Scientist: The target is a DUF1311 domain-containing protein from Acinetobacter: MKKIVLLGICLASSLTFAAGQDTDACNELADLAAAVMQQRQDGVPLETQERIALEFEDESKALYEEIVQASYEQPIYRTDLVKQQSVEKIRKQYFELCMAAEKVH

The starting antibody Fv, numbered sequentially along each chain, is: VH: QVQLVQSGAEVKKPGSSVKVSCKASGGTFSLYVFSWVRQAPGQGLEWMGRIIPVFDVTNYAQKFQGRVTITADKSTSTAYMELSSLRSEDTAVYYCARERVLSDNDDYAFEYWGQGTLVTVSS VL: DIQMTQSPSSVSASVGDRVTITCRASQGIDNDLAWYQQTPGKAPKLLIYAASNLESGVPSRFSGSGSGTDFTLTISSLQPEDFATYYCQQYYDYPVTFGPGTKVDIK

The two are predicted to dock like this:
């Protein structure tokens, strides 16, 4: 419960990531993606993520749902090492995409 | 296996529009960057624009600004490029390409390419 | 926009020859450079990314070097399947741009 509420608060603070060239915003988005993948690897059911998504509006909700879809398409891996690698991979994916989206004016 | 499968060749009249599709498989579609690159007969490669589907962000080369529209349908894993006000010099093979931005190597080279779509613009 | 040039525009070579192709960017692009091979009638194929990294499945006779503005693709021992056009491409900044190509023909 506290994790879910804190995750929602963090996403609200990262709503500005697409509005400017802000490495901090891209790190916040990447950390959110890492947190959702970590929850996937910890066995958090999809229904919990669907409930959390209702806390967001408009573009933020759509983005959260995309992160959930990307994370939950992956299997729950057997070893802590591979679980960690999957978390770092999705974090990096979202960070790089966010930075690429900010690159062009 | 990553595959980018494009729609078939088209013959168009000047002043019309063309919309080329690129269906992607392999990986999570919305987490990649898709570019469109064209090649006129006997000529080099020319980047037209790209889309980042997860953010619905597009960027176009200035040459095509106002004539090109790049879109993505996440439900069908398909990217589209539409070029309007066609001229004879738009006769080219049009490629979709996927960037490496989601690889472990952190670069944006075009790792995967579609087979190409010939668009012929003739009166 | 970052302009890319290549030299030579074409080269005639025999199987077994060492071929060197150069690429120059109009400004510094760090190592954000790729090399592509294109055979007639086919899509380009990625050979080298990040100036010097060999793409998976590409033969080791291909190598890339350089950083900043000057880059080189080397084919250490030309094979029959290597007769193609080679393009460099920068991805340092949008719009991404390609060099004009270097055609490698059989002598």
């Amino acid at each position: 419960m506290k994790k879910i509420v804190l995750l929602g608060i963090c996403l609200a603070s990262s709503l500005t990531f697409a509005a400017g060239q802000d490495t901090d915003a891209c790190n916040e988005l990447a950390d959110l993606a890492a947190a959702v993948m970590q929850q996937r690897q910890d066995g958090v059911p999809l229904e919990t993520q669907e409930r959390i998504a209702l806390e967001f509006e408009d573009e933020s909700k759509a983005l959260y749902e995309e992160i959930v879809q990307a994370s939950y398409e992956q299997p729950i891996y057997r070893t802590d090492l591979v679980k960690q690698q999957s978390v770092e991979k999705i974090r990096k994916q979202y960070f790089e995409l966010c930075m690429a989206a900010e690159k062009v004016h | 296996q990553v595959q980018l499968v494009q729609s078939g060749a088209e013959v168009k009249k000047p002043g019309s529009s063309v919309k080329v599709s690129c269906k992607a498989s392999g990986g999570t579609f919305s987490l990649y960057v898709f570019s469109w690159v064209r090649q006129a007969p006997g000529q080099g490669l020319e980047w037209m624009g790209r889309i980042i589907p997860v953010f619905d962000v597009t960027n176009y080369a200035q040459k095509f600004q106002g004539r090109v529209t790049i879109t993505a349908d996440k439900s069908t894993s398909t990217a589209y490029m539409e070029l309007s006000s066609l001229r004879s010099e738009d006769t080219a093979v049009y490629y979709c390409a996927r960037e490496r931005v989601l690889s472990d190597n952190d670069d944006y080279a075009f790792e995967y390419w579609g087979q190409g779509t010939l668009v012929t613009v003739s009166s | 926009d970052i302009q890319m040039t290549q030299s030579p525009s074409s080269v005639s070579a025999s199987v077994g020859d060492r071929v060197t192709i150069t690429c120059r960017a109009s400004q510094g692009i760090d190592n954000d450079l790729a090399w592509y091979q294109q055979t007639p009638g086919k899509a380009p194929k990625l050979l080298i990314y990040a100036a010097s990294n060999l793409e998976s499945g590409v033969p080791s006779r291909f190598s890339g070097s350089g950083s900043g503005t000057d880059f080189t693709l080397t084919i250490s021992s030309l094979q029959p399947e290597d007769f193609a056009t080679y393009y460099c491409q920068q991805y340092y900044d949008y719009p991404v741009t390609f060099g004009p190509g270097t055609k490698v023909d059989i002598k």

All structures and binding effects here are model predictions, so experiments might show something different.

What does VH L31F do in CDR-H1?

Colleague: It underperforms the starting design in silico. VH Leu31 rests against target Tyr94 and Leu97, whereas the phenylalanine version has no reliable placement. A rigid ring may fit this hydrophobic patch poorly.

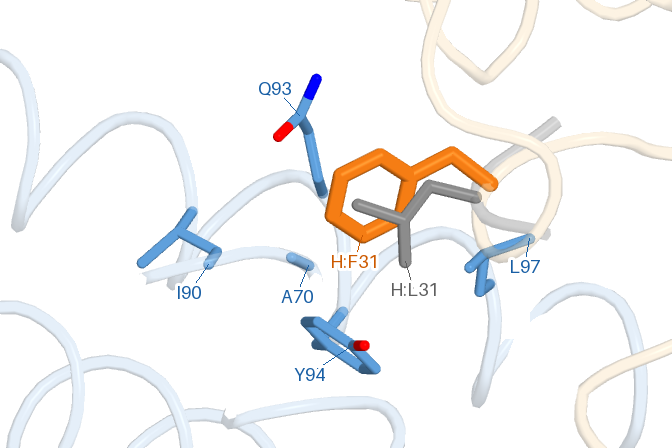
VH L31F near target Tyr94 and Leu97, with the old side chain gray, the new one orange and target residues blue. Each close-up shows one of several predicted models, with close polar atoms joined by dashes; the text counts only contacts that most of the models share.

Scientist: What about VH V54I in CDR-H2?

Colleague: By the model, it is far less likely to bind. VH Val54 lies against target Glu66 and Tyr94. Isoleucine adds just one methylene, yet its position is uncertain, suggesting a site sensitive to size or shape.

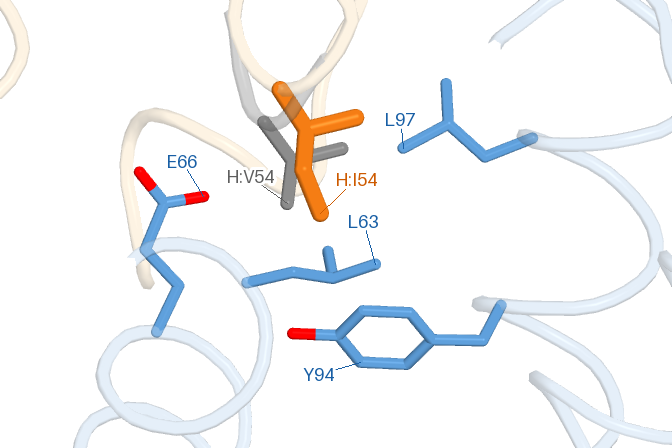
VH V54I beside target Leu63, Glu66, Tyr94 and Leu97.

Scientist: And VH S30T in CDR-H1?

Colleague: It performs about the same in silico and is not kept. Threonine retains serine's hydrogen bond to target Glu66 and adds packing there. That gain may be offset elsewhere, as VH Leu31 loses its packing with target Leu97, and VH Leu102 with target Gln93.

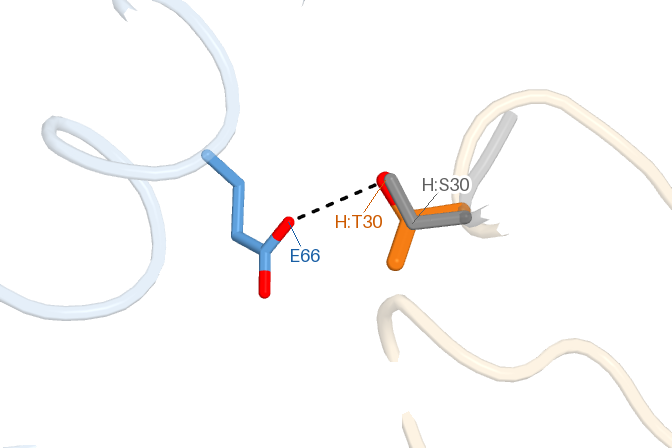
VH S30T next to target Glu66.

Scientist: How does VH V57W fare in CDR-H2?

Colleague: It underperforms badly in silico. Valine meets the small side chain of target Ala101, while tryptophan cannot be placed with confidence. The surfaces may sit too close to admit an indole ring.

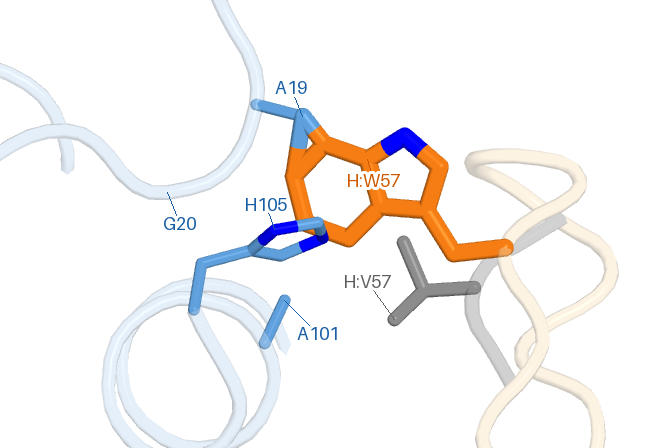
VH V57W near target Ala101 and His105.

Scientist: What happens with VL Y94R in CDR-L3?

Colleague: The model makes it less likely to bind. Tyrosine only grazes target Lys103, and arginine's position is unresolved. Repulsion between the two positive charges is one possible reason.

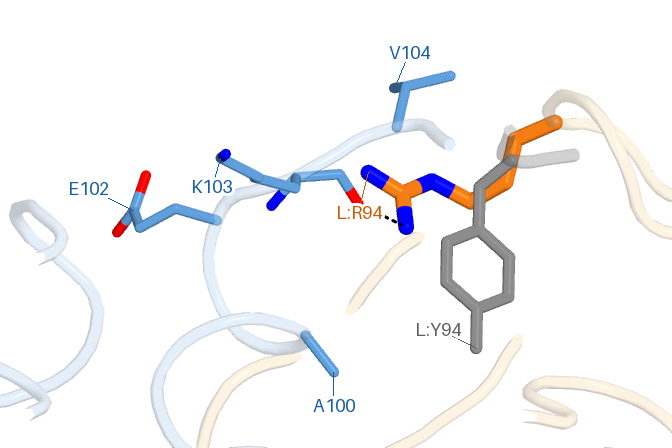
VL Y94R near target Glu102, Lys103 and Val104.

Scientist: And VH S30K in CDR-H1?

Colleague: That design is much less likely to bind, by the model. Serine hydrogen-bonds to target Glu66. Lysine could in principle form a salt bridge, but no dependable arrangement emerges. Since threonine is tolerated, the site seems to suit a short hydroxyl side chain.

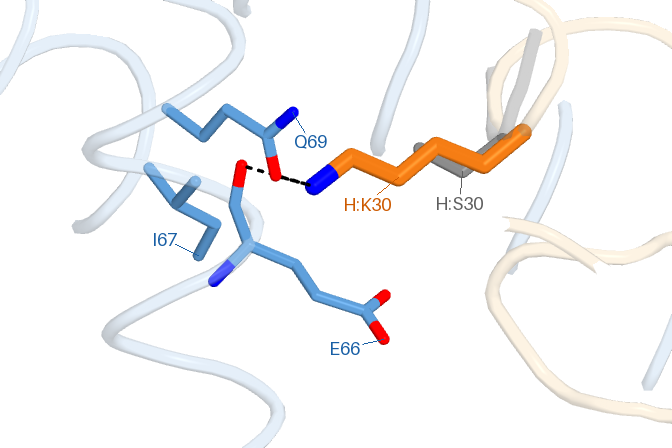
VH S30K beside target Glu66, Ile67 and Gln69.

Scientist: What does VH L102V/S103T do in CDR-H3?

Colleague: It roughly ties with the start in silico, so neither mutation stays. VH Leu102 contacts target Gln93 and Leu97, while valine only brushes target Lys92. Meanwhile, VH Ser103 hardly reaches that lysine, but threonine nestles against target Lys89, Lys92 and Gln93. The loss and gain may cancel.

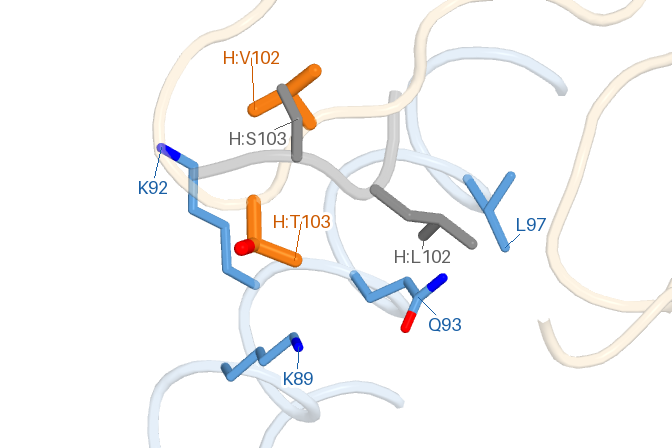
VH L102V/S103T with target Lys89, Lys92, Gln93 and Leu97.

Scientist: How about VL Y92V in CDR-L3?

Colleague: By the model, it is about as likely to bind, and the start remains the best design so far. Tyrosine skims target Lys103 and valine makes no lasting contact, so there is probably little to lose.

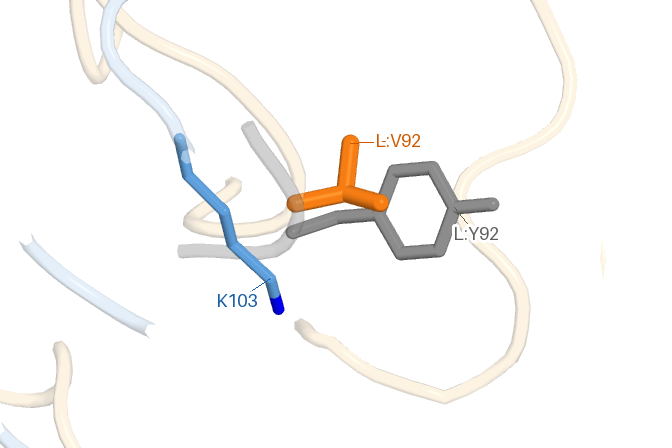
VL Y92V near target Lys103.

Scientist: And VH D104E in CDR-H3?

Colleague: It underperforms in silico. Aspartate has only marginal contact with target Lys92, and glutamate, longer but equally charged, has no trustworthy placement. The contacts do not explain this result.

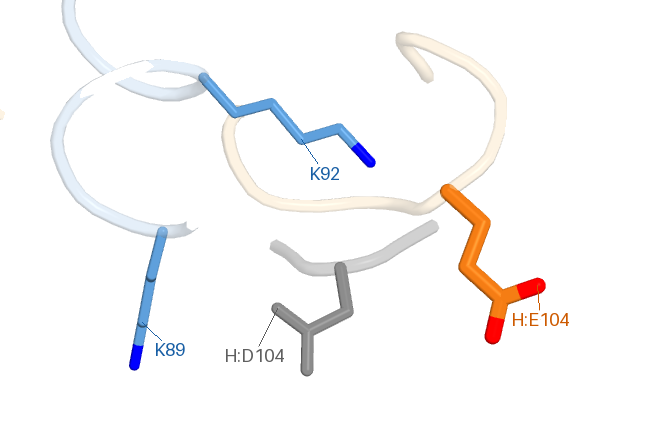
VH D104E, laid onto the earlier design's pose, near target Lys89 and Lys92.

Scientist: What about VH V33I in CDR-H1 together with VL Y94L in CDR-L3?

Colleague: The pair outperforms the start in silico and becomes the best design so far. VH Val33 scarcely reaches target Leu97, but isoleucine packs against it, plausibly filling a hydrophobic gap. VL Leu94 trades tyrosine's faint contact with target Lys103 for a backbone hydrogen bond to target His105. Either mutation, or both, could be responsible.

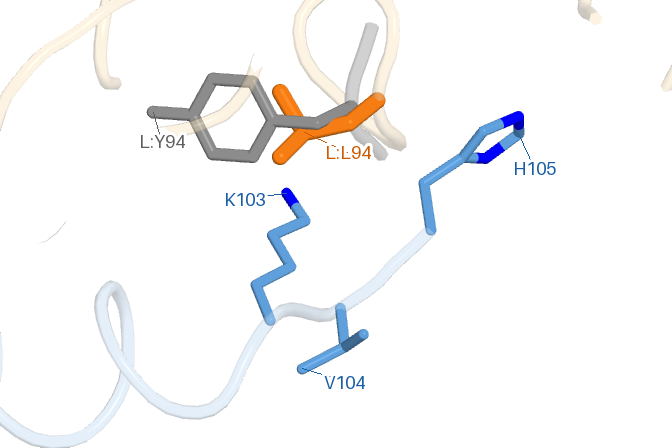
VL Y94L beside target Lys103, Val104 and His105.

Scientist: On that background, what does VH V54H do?

Colleague: It is less likely to bind, by the model. Valine now sits loosely among target Leu63, Glu66, Tyr94 and Leu97. Histidine adds packing and hydrogen bonds with target Glu66 and Tyr94, so contacts alone do not explain the decline. As with isoleucine, the extra bulk may carry a cost.

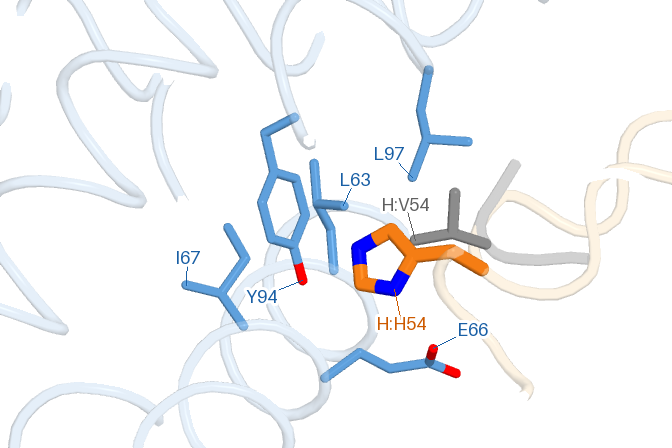
VH V54H among target Leu63, Glu66, Tyr94 and Leu97.

Scientist: How does VH Y108R fare in CDR-H3?

Colleague: The model finds it more likely to bind, so it joins the two retained mutations. Tyrosine hydrogen-bonds to target Glu96. Arginine forms a salt bridge with that glutamate and a hydrogen bond to its backbone, while VH Val101 gains packing against target Gln93. Complementary charge probably helps.

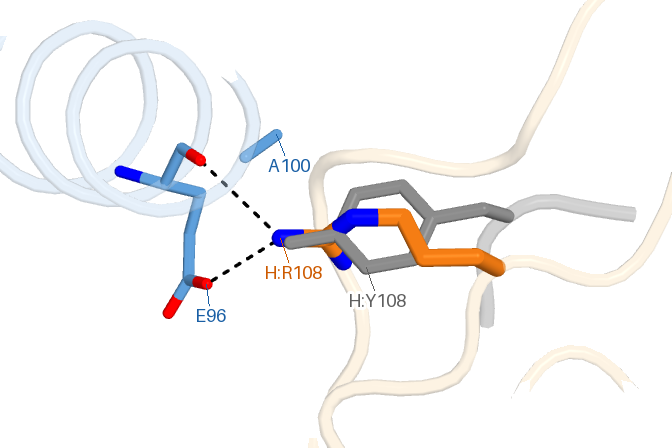
VH Y108R near target Glu96 and Ala100.

Scientist: And VH F55Q in CDR-H2 with VL D93E in CDR-L3?

Colleague: Together they underperform by a wide margin in silico and are dropped. VH Phe55 lies against target Ala19, Leu29, Leu63, Leu97 and Cys98, whereas VL Asp93 merely brushes target His105. Neither replacement can be located reliably. Putting a polar amide in that hydrophobic pocket is the likelier cause, although the mutations are not tested separately.

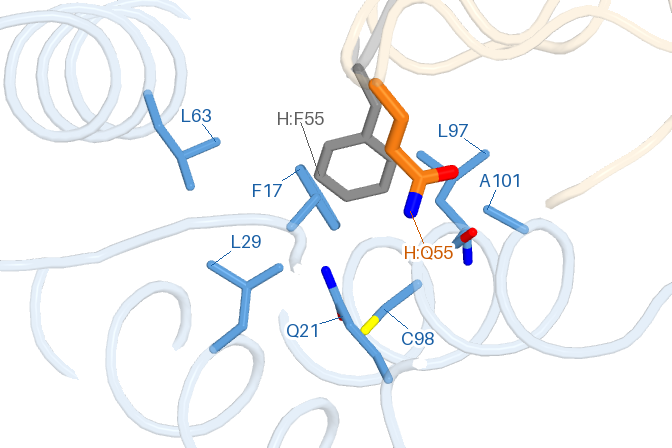
VH F55Q among target Leu29, Leu63, Leu97 and Cys98.

Scientist: What happens with VH I33S?

Colleague: By the model, it is far less likely to bind, so isoleucine stays. That side chain covers target Leu97, while the serine version has no clear docking arrangement. Small, polar serine probably cannot supply the same nonpolar contact.

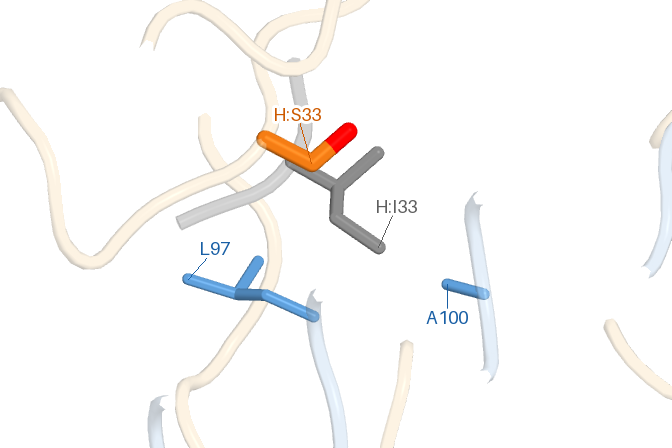
VH I33S near target Leu97 and Ala100.

Scientist: How about VH L31N with VL Y92D?

Colleague: In silico, the pair is about level with the best design so far and is not carried forward. VH Asn31 keeps leucine's backbone hydrogen bond to target Gln93 and its packing with target Gln93 and Tyr94. It loses target Leu97 but gains a hydrogen bond to target Tyr94. VL Asp92 gives up the backbone hydrogen bond that tyrosine makes to target Lys103 in this background. These changes may balance out.

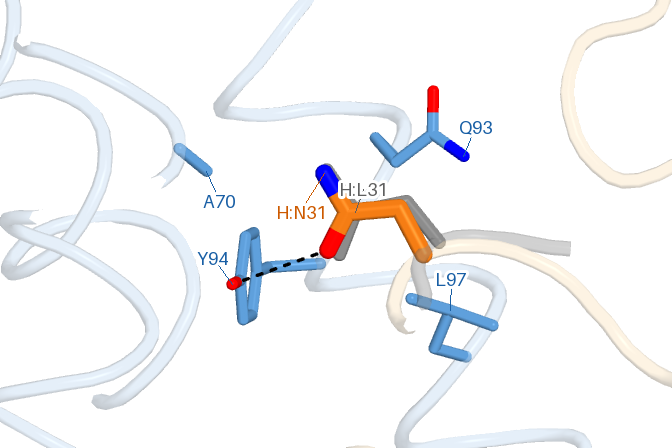
VH L31N beside target Gln93, Tyr94 and Leu97.

Scientist: And VH L102G in CDR-H3?

Colleague: It greatly outperforms the best design so far in silico and is kept. Leucine here leans on target Lys89, Lys92 and Gln93, while glycine makes a backbone hydrogen bond to target Glu96. New packing appears between VH Leu31 and target Ile90, VH Val54 and target Leu97, and VH Arg108 and target Glu96. That arginine loses its hydrogen bond to the glutamate's backbone, and VH Lys74 loses packing with target Glu66. Glycine may let the loop settle in a way that leucine and valine do not.

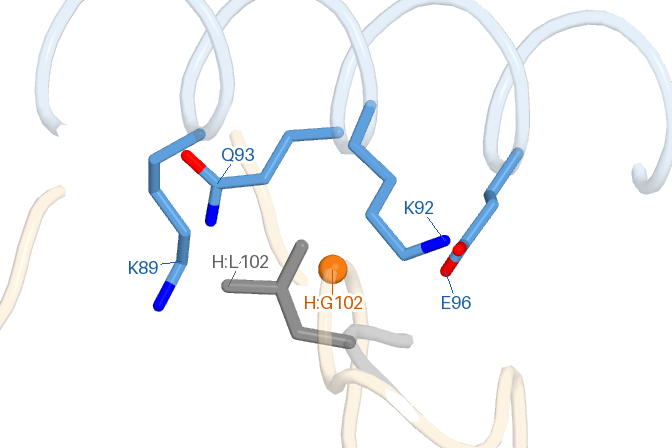
VH L102G with target Lys89, Lys92, Gln93 and Glu96.

Scientist: Which design is best overall?

Colleague: The one with VH V33I/L102G/Y108R and VL Y94L. By the model, it is far more likely to bind than the start, and its interface is confidently predicted. Its sequence is: VH: QVQLVQSGAEVKKPGSSVKVSCKASGGTFSLYIFSWVRQAPGQGLEWMGRIIPVFDVTNYAQKFQGRVTITADKSTSTAYMELSSLRSEDTAVYYCARERVGSDNDDRAFEYWGQGTLVTVSS VL: DIQMTQSPSSVSASVGDRVTITCRASQGIDNDLAWYQQTPGKAPKLLIYAASNLESGVPSRFSGSGSGTDFTLTISSLQPEDFATYYCQQYYDLPVTFGPGTKVDIK

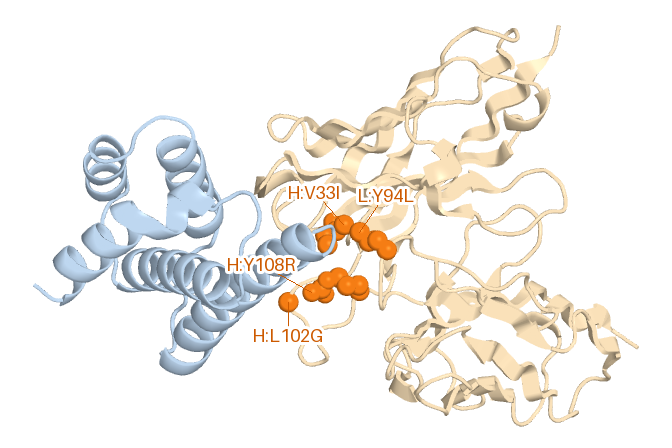
The whole final complex, with the target pale blue, the binder pale orange and side chains that differ from the start as orange spheres.

Scientist: What does this target want from a binder?

Colleague: The predictions favor a hydrophobic center supplied by VH against a largely helical site. VH Leu31, Ile33, Ile52, Val54, Phe55 and Val101 surround target Leu97, with the phenylalanine also reaching target Leu29 and Cys98. Compact VH Val57 covers target Ala101.

Around that center, they favor matched polar groups. A short hydroxyl side chain at VH 30 and framework VH Lys74 engage target Glu66, and VH Arg50 hydrogen-bonds to the backbone of target Ala100. VH Asp106 pairs with target Lys92, while VH Arg108 and the backbone of VH Gly102 hold target Glu96.

They disfavor larger residues at VH 54 and 57, phenylalanine at VH 31, lysine at VH 30, glutamate at VH 104 and arginine at VL 94. They also argue against polar replacements at VH 33 and probably VH 55, where the target presents a nonpolar surface.